The target, an SH3b domain-containing protein from Devosiaceae: MFVLHAHPGRARPISLALLGLLAGFAAQPAPVLAQDNPSGLKLPRFVSTRSNPINVRVGPGTKYDIAWNFVVSGVPVEIIQEFDTWRKIRDVEGDEGWVHQSLLVGNRIGYATPLLANGEVTMHSGKSEGSGIRARLAPGVRVTISACDGTWCNIAASQAGERSTYSGWVRQEELWGVYPDEEFD

The starting design, an 89-residue minibinder: MDDGVKVKDIRIEDFGELVFYRIRFEKNGKNYAIVVEYLKKDDSADLTIFEYSLGKELPSKYLLKERLSREEAIEKFKELVDEVVKNVQ

Predicted complex (target, then binder):
């Protein structure tokens, strides 16, 4: 049994903490109507970055200041708004900014986001808790997602510096990069 | 030993409407990137220099962020690349 560790790029604490009051959870902003988005694709949706480094800007154009950069490719982000050739993205920390459409690709990538206090996501050999264990993923480990059935996702991960790839099934609710009940294959 | 520069890549990436010029290099155990980005229809470009650590998704330190004319940004990028390459020996 192997434990895969996050690349050390997600060291920022989850300060959202939350507060969370749950019963009072406000409705999310109204979905953007499809007629308002230049791609014709639904919003919101998950994509990933295809190059590095990526400039993330405060507005939809190169005339807007760069807010931050991603220095690796394959970062999962959620497109929440579109304008012309620009996409407003939200990352796993909830930070928002604008990226040119050419720097995004439909490959599904996610982060391991364990629900348990011990901080690991278990990768199983099948779509059940009782199936064998192939690996345990630390929070923030990036994974490729090949399929989800609404409860379980098939994923692949490798540890930094290793050639070995581990594949298996994880609970969909323990990934960031896929919606609840989302299905694809 | 620590004075040497190791170039990791030099690229021009053309995404149709958007162009990047990029060099990544290591110096004194730290990684750096110099990037120029512009839209082909625009006369201006951004030049950015930052430090990052391997395995991190975000820069550790910004050294320069500058908006220039496209011609000036490309010229400055080439000058900076020449300076980096000269220190590789």
């Amino acid at each position: 049994m192997f434990v895969l560790h996050a690349h050390p790029g997600r060291a920022r604490p989850i300060s959202l903490a939350l507060l969370g009051l749950l019963a009072g959870f406000a409705a999310q902003p109204a979905p953007v109507l499809a007629q308002d988005n230049p791609s014709g694709l639904k919003l919101p949706r998950f994509v990933s970055t295809r190059s590095n480094p990526i400039n993330v800007r405060v507005g939809p154009g190169t005339k807007y200041d760069i807010a931050w950069n991603f220095v690796v490719s394959g970062v999962p982000v959620e497109i929440i708004q579109e304008f012309d050739t620009w996409r407003k993205i939200r990352d796993v920390e909830g930070d928002e900014g604008w990226v040119h459409q050419s720097l995004l690709v439909g490959n599904r990538i996610g982060y391991a986001t364990p629900l348990l206090a011990n901080g690991e996501v278990t990768m199983h050999s099948g779509k059940s808790e009782g199936s064998g264990i192939r690996a345990r993923l630390a929070p923030g480990v990036r994974v490729t997602i090949s399929a989800c059935d609404g409860t379980w996702c098939n994923i692949a991960a490798s540890q930094a510096g290793e050639r070995s790839t581990y594949s298996g099934w994880v609970r969909q609710e323990e990934l960031w990069g896929v919606y609840p009940d989302e299905e694809f294959d | 030993m620590d004075d040497g520069v190791k170039v990791k890549d030099i690229r021009i990436e053309d995404f149709g409407e958007l162009v990047f010029y990029r060099i990544r290099f290591e110096k004194n155990g730290k990684n750096y990137a110099i990037v120029v980005e512009y839209l082909k229809k625009d006369d201006s470009a951004d030049l950015t220099i930052f430090e990052y650590s391997l395995g991190k998704e975000l820069p550790s330190k910004y050294l320069l962020k500058e908006r220039l004319s496209r011609e000036e940004a490309i010229e400055k990028f080439k000058e900076l690349v020449d300076e980096v390459v000269k220190n590789v020996q």

The site spanned strands and loops of the target. Its R50–R57 segment offered polar side chains, the ring of P53 and the positive charge of R57. Target residues T62, I66 and N69–V72 extended this surface, as did H100 and the helical L103. The binder met it with a five-stranded sheet and the connecting loops.

All structures and binding changes described here came from a model's predictions for each variant, not from measurement. Each step made one substitution in the parent, the best design up to that point.

## Step 1: D46N

Predicted affinity decreased sharply with D46N, and the starting design remained the parent. On binder strand 4, D46 had formed a salt bridge with target R57 and rested against target I66. The variant could not be placed reliably on the target. Asparagine has nearly the shape of aspartate without its charge, which suggested that the charge facing R57 was what mattered.

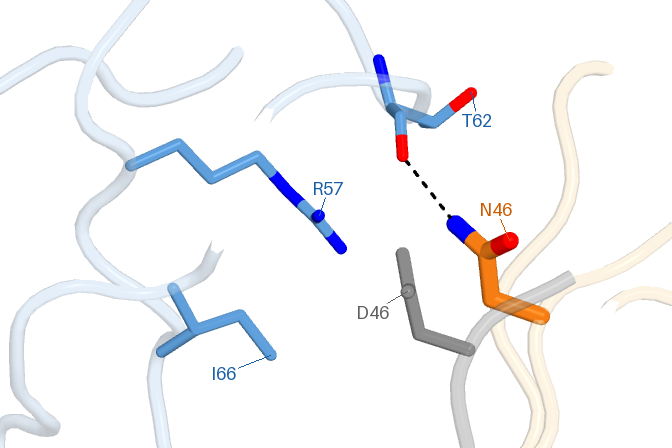
D46N beside target R57, T62 and I66, with the old side chain in gray, the new one in orange and target residues in blue. Throughout, dashed lines are the polar contacts of just the one model drawn; the discussion ignores those that don't recur across predictions.

## Step 2: E13R

E13R was expected to hurt binding and was dropped. E13, on binder strand 1, had made a hydrogen bond to target S51, and with arginine the binding mode became uncertain. A longer, positive side chain that donates hydrogen bonds was probably a poor replacement for an acid beside this loop, which also carried target R50.

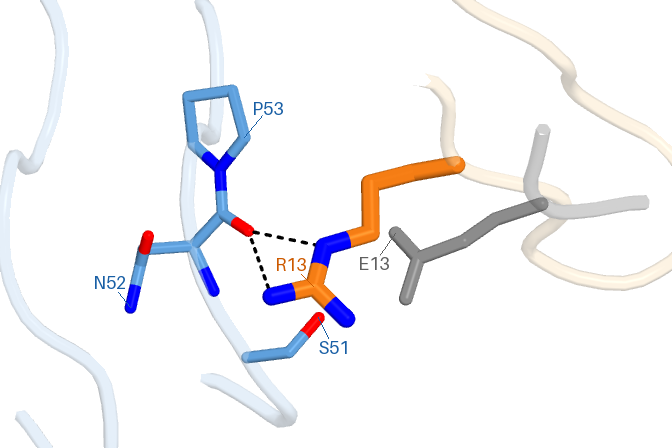
E13R with target S51, N52 and P53.

## Step 3: T48Q

The predicted effect of T48Q was strongly positive, and the variant became the parent. T48, on binder strand 4, had only grazed target I66, whereas glutamine reached target N55 and hydrogen-bonded to it. The added length and terminal amide plausibly turned an underused position into a polar partner. Elsewhere, binder F15 exchanged target S102 for S51, and binder E17 gained packing against target H100 and a hydrogen bond to target Q101.

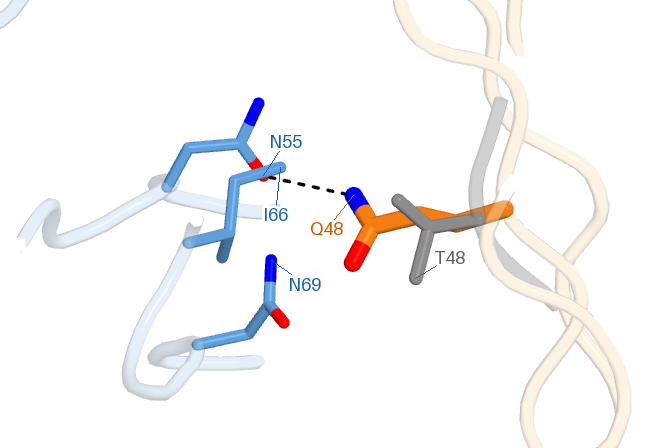
T48Q with target N55, I66 and N69.

## Step 4: D42N

D42N decreased predicted affinity and was not kept. Both the old and new residues in this binder loop hydrogen-bonded to target T62, so the local contact did not explain the result. The loss of negative charge may have contributed, as may shifts elsewhere: binder E17 lost its bond to target Q101, and binder F20 its contact with target L103.

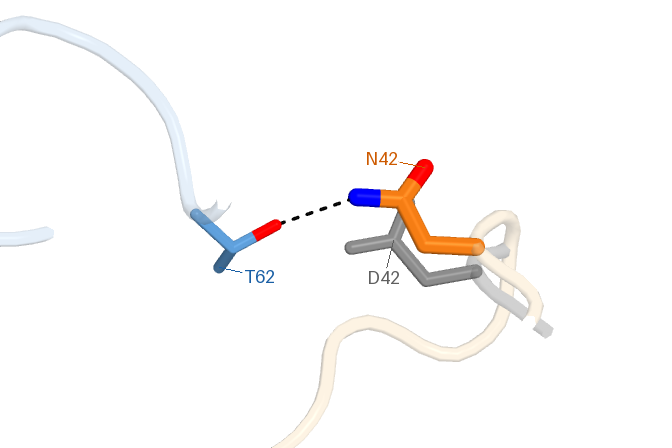
D42N beside target T62.

## Step 5: E37R

E37R had a large negative predicted effect, leaving the parent unchanged. From binder strand 3, E37 had lain against target N55, hydrogen-bonded to it and formed a salt bridge with target R57. No dependable arrangement of the complex emerged for the variant. Arginine presumably replaced attraction to R57 with repulsion, in a region where binder R67 already placed a positive charge.

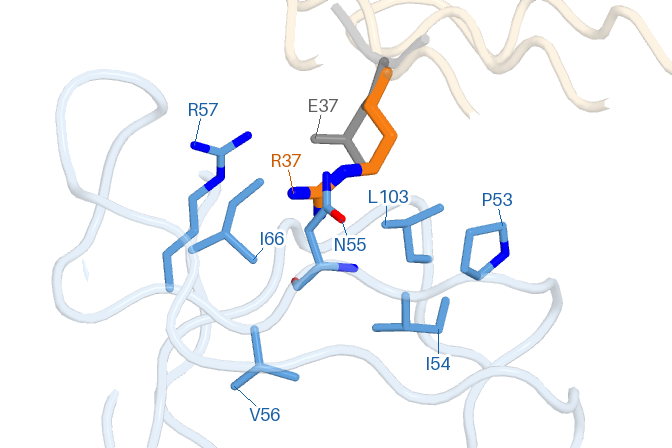
E37R, with the variant laid onto the earlier design's pose, among target residues including P53, N55 and R57.

## Step 6: V35F

With V35F, predicted affinity increased greatly, and the substitution joined T48Q in the parent. Valine on binder strand 3 had packed against target P53, and phenylalanine kept the same partner. No new contact accounted for the gain. A likely explanation was a better fit, since an aromatic face can cover a proline ring broadly and interact favorably with its C–H groups.

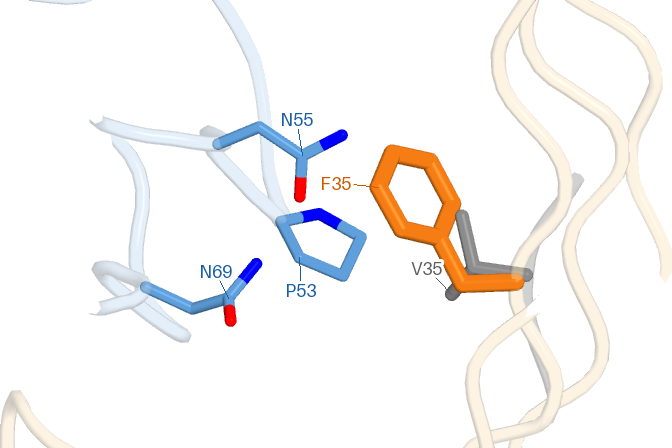
V35F with target P53, N55 and N69.

## Step 7: E13N

E13N was expected to hurt binding severely and was set aside. Binder E13 had hydrogen-bonded to target S51, but the variant's placement was too uncertain to assign contacts. Asparagine can bond to serine, yet it is shorter than glutamate and neutral. Taken with E13R, this pointed to a preference for negative charge, perhaps combined with glutamate's reach.

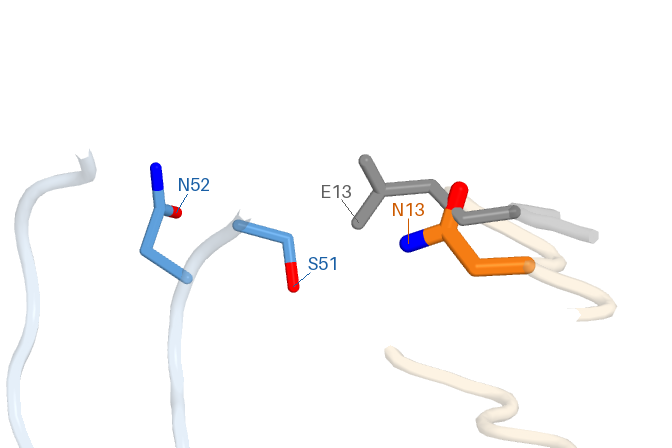
E13N beside target S51 and N52.

## Step 8: E17R

The predicted effect of E17R was negative, so the parent stood. In a binder loop, E17 had lain against target H100 and hydrogen-bonded to both H100 and Q101. Arginine instead leaned on target T85. Binder R24 gained a bond to target N52, while binder F20 lost contact with target P53. The penalty may have come more from introducing a bulky cation here than from giving up the glutamate's bonds.

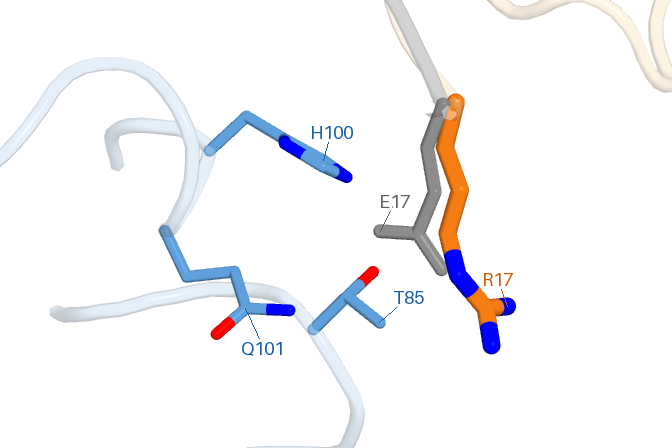
E17R with target T85, H100 and Q101.

## Step 9: F35L

Predicted affinity decreased steeply with F35L, and phenylalanine was retained. Leucine still touched target P53, while surrounding contacts shifted: among other changes, binder F20 left P53 and binder Q48 met target I66. Both valine and leucine had now ranked far below phenylalanine, suggesting that the position needed a broad, flat ring and that hydrophobicity alone was insufficient.

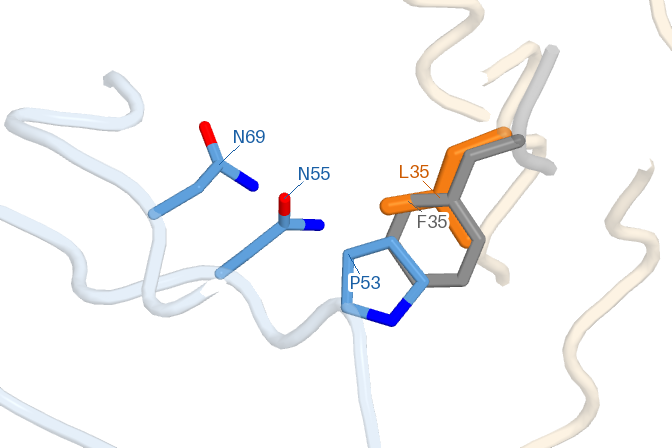
F35L with target P53, N55 and N69.

## Step 10: Q48F

Q48F had a strongly negative predicted effect and was discarded. Phenylalanine lay against target N55 and I66 but could not reproduce glutamine's hydrogen bond to N55. Binder D46 also lost its packing against I66, and binder Y62 and K65 lost their bonds to the target backbone at N69 and I66, respectively. With threonine apparently too short and phenylalanine nonpolar and bulky, position 48 seemed to need both reach and a polar tip.

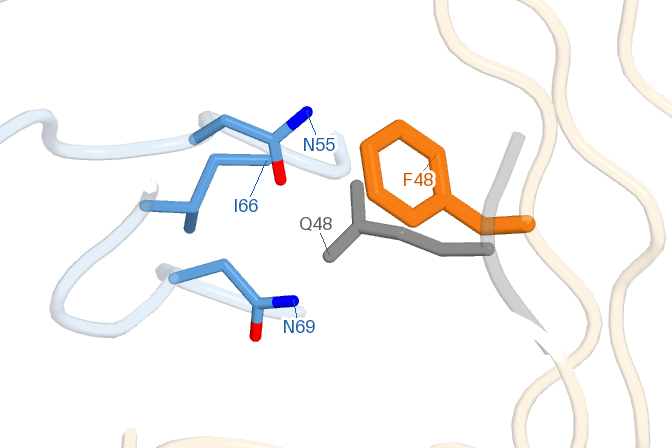
Q48F with target N55, I66 and N69.

## Step 11: R22V

R22V was expected to help binding and was carried forward with T48Q and V35F. On binder strand 2, R22 had hydrogen-bonded to the side chain and backbone of target N52 and touched target P53. Valine kept only the proline contact, but binder R11 took over the bonds to N52, and binder R24 also bonded to that residue. Binder E17 lost its bond to target Q101, and binder L39 its contact with target H100. A compact residue well suited to a strand may have preserved the packing while leaving room for the neighboring arginines.

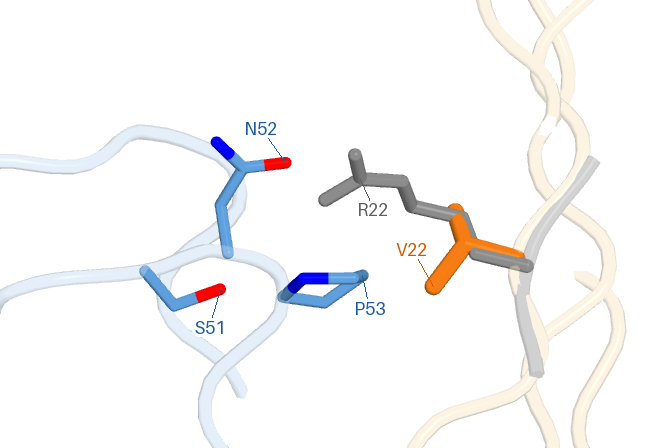
R22V with target S51, N52 and P53.

## Step 12: F20I

F20I left predicted affinity essentially unchanged and was not adopted. F20, on binder strand 2, had packed against target N52, P53 and L103, whereas isoleucine only brushed target S51 and N52. This ring therefore appeared dispensable. The hydrogen bond from binder E13 to S51 also disappeared, a sign that this bond alone might not explain the sensitivity of position 13.

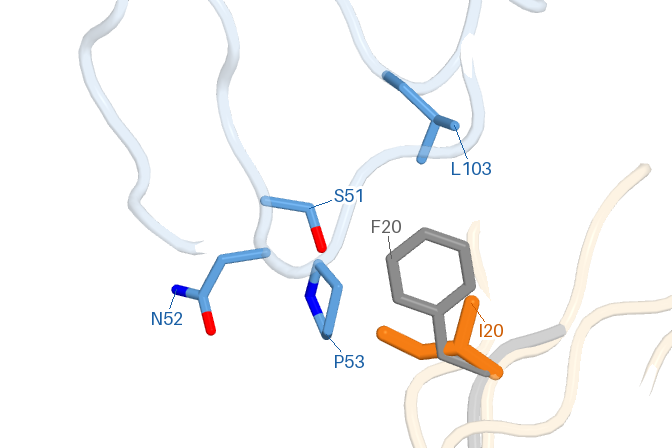
F20I with target S51, N52, P53 and L103.

## Step 13: E17D

The predicted effect of E17D was neutral, and the parent kept glutamate. The shorter acid gave up the hydrogen bond and packing with target H100, making only marginal contact with it and with target T85. Those interactions apparently contributed little. The contrast with E17R suggested that charge or size mattered more in this binder loop than a particular bond.

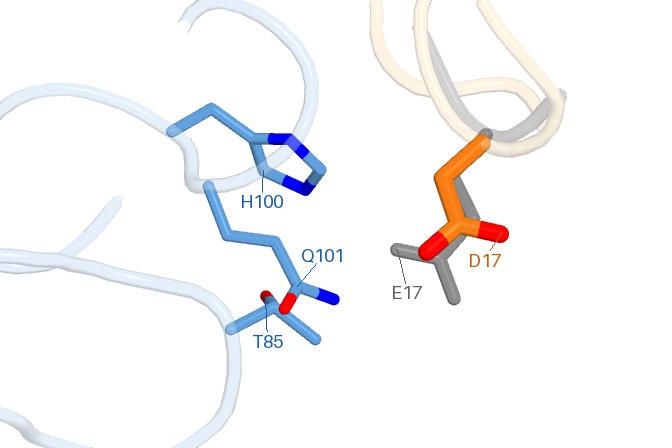
E17D with target T85, H100 and Q101.

## Step 14: R24M

R24M was expected neither to help nor to hurt, and the parent was retained. From binder strand 2, R24 had hydrogen-bonded to target N52 and the backbone of target V71. Methionine scarcely reached either, and binder R67 lost its bond to the backbone of target T62. The arginine may have been redundant because binder R11 still engaged N52.

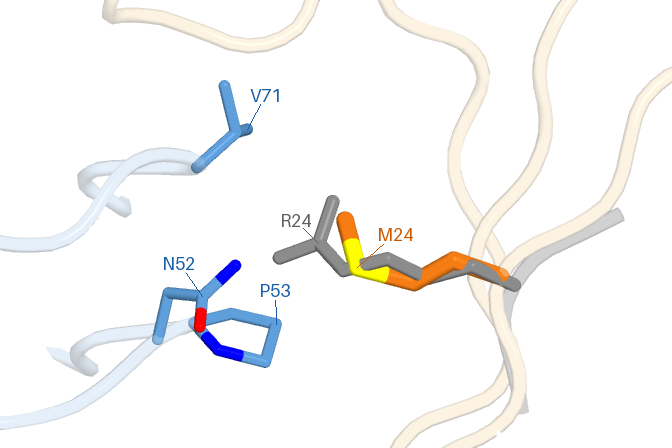
R24M with target N52, P53 and V71.

## Step 15: K65F

Predicted affinity held about steady with K65F, which was not carried forward. On binder strand 5, lysine had donated a hydrogen bond to the backbone of target I66, and phenylalanine packed against that residue instead. Binder R67 lost its packing against target T62. The new nonpolar contact may have roughly offset these losses, or the position may simply have mattered little.

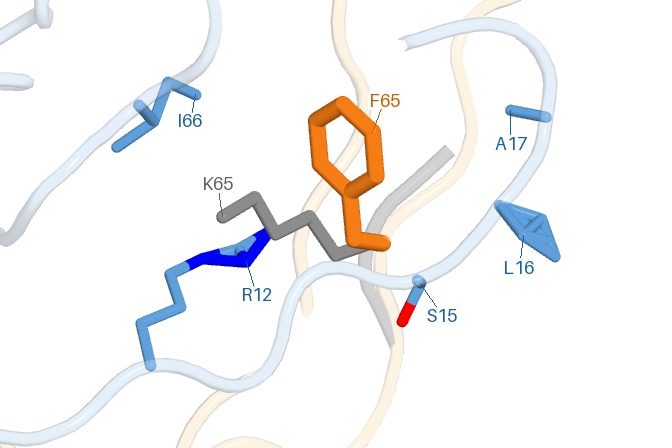
K65F, with the old binder laid onto the new pose, beside target R12, S15, L16, A17 and I66.

## What the predictions favored

The best design carried R22V+V35F+T48Q. It ranked far above the start, and its interface was predicted with confidence.

Its sequence: MDDGVKVKDIRIEDFGELVFYVIRFEKNGKNYAIFVEYLKKDDSADLQIFEYSLGKELPSKYLLKERLSREEAIEKFKELVDEVVKNVQ

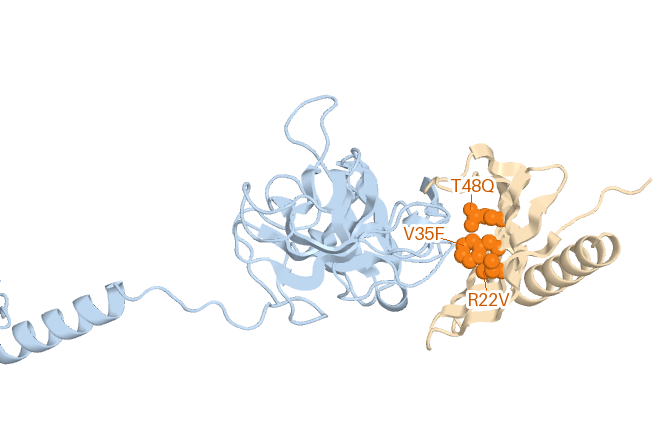
The whole final complex, with the target in pale blue, the binder in pale orange and the side chains that differ from the start as orange spheres.

The predictions favored a binder sheet matched to target P53, N55 and R57. This meant an aromatic ring at binder position 35 against the proline, glutamine at 48 to reach the asparagine, and acids at 37 and 46 to pair with the arginine. Along the target's S51–P53 loop, they preferred glutamate at binder position 13 and compact valine over arginine at 22. In the binder's loops, they favored aspartate at 42 and accepted either acid at 17.

Binder positions 20, 24 and 65 each tolerated the one hydrophobic replacement tried. Binder F50, Y52, E57–P59 and Y62 lined target N69–V72 but were never varied, so their importance remained untested. By these predictions, the changes to avoid in the binder were arginine at 13, 17 or 37, a neutral amide in place of the acid at 13, 42 or 46, a smaller aliphatic residue at 35, and a short or aromatic side chain at 48.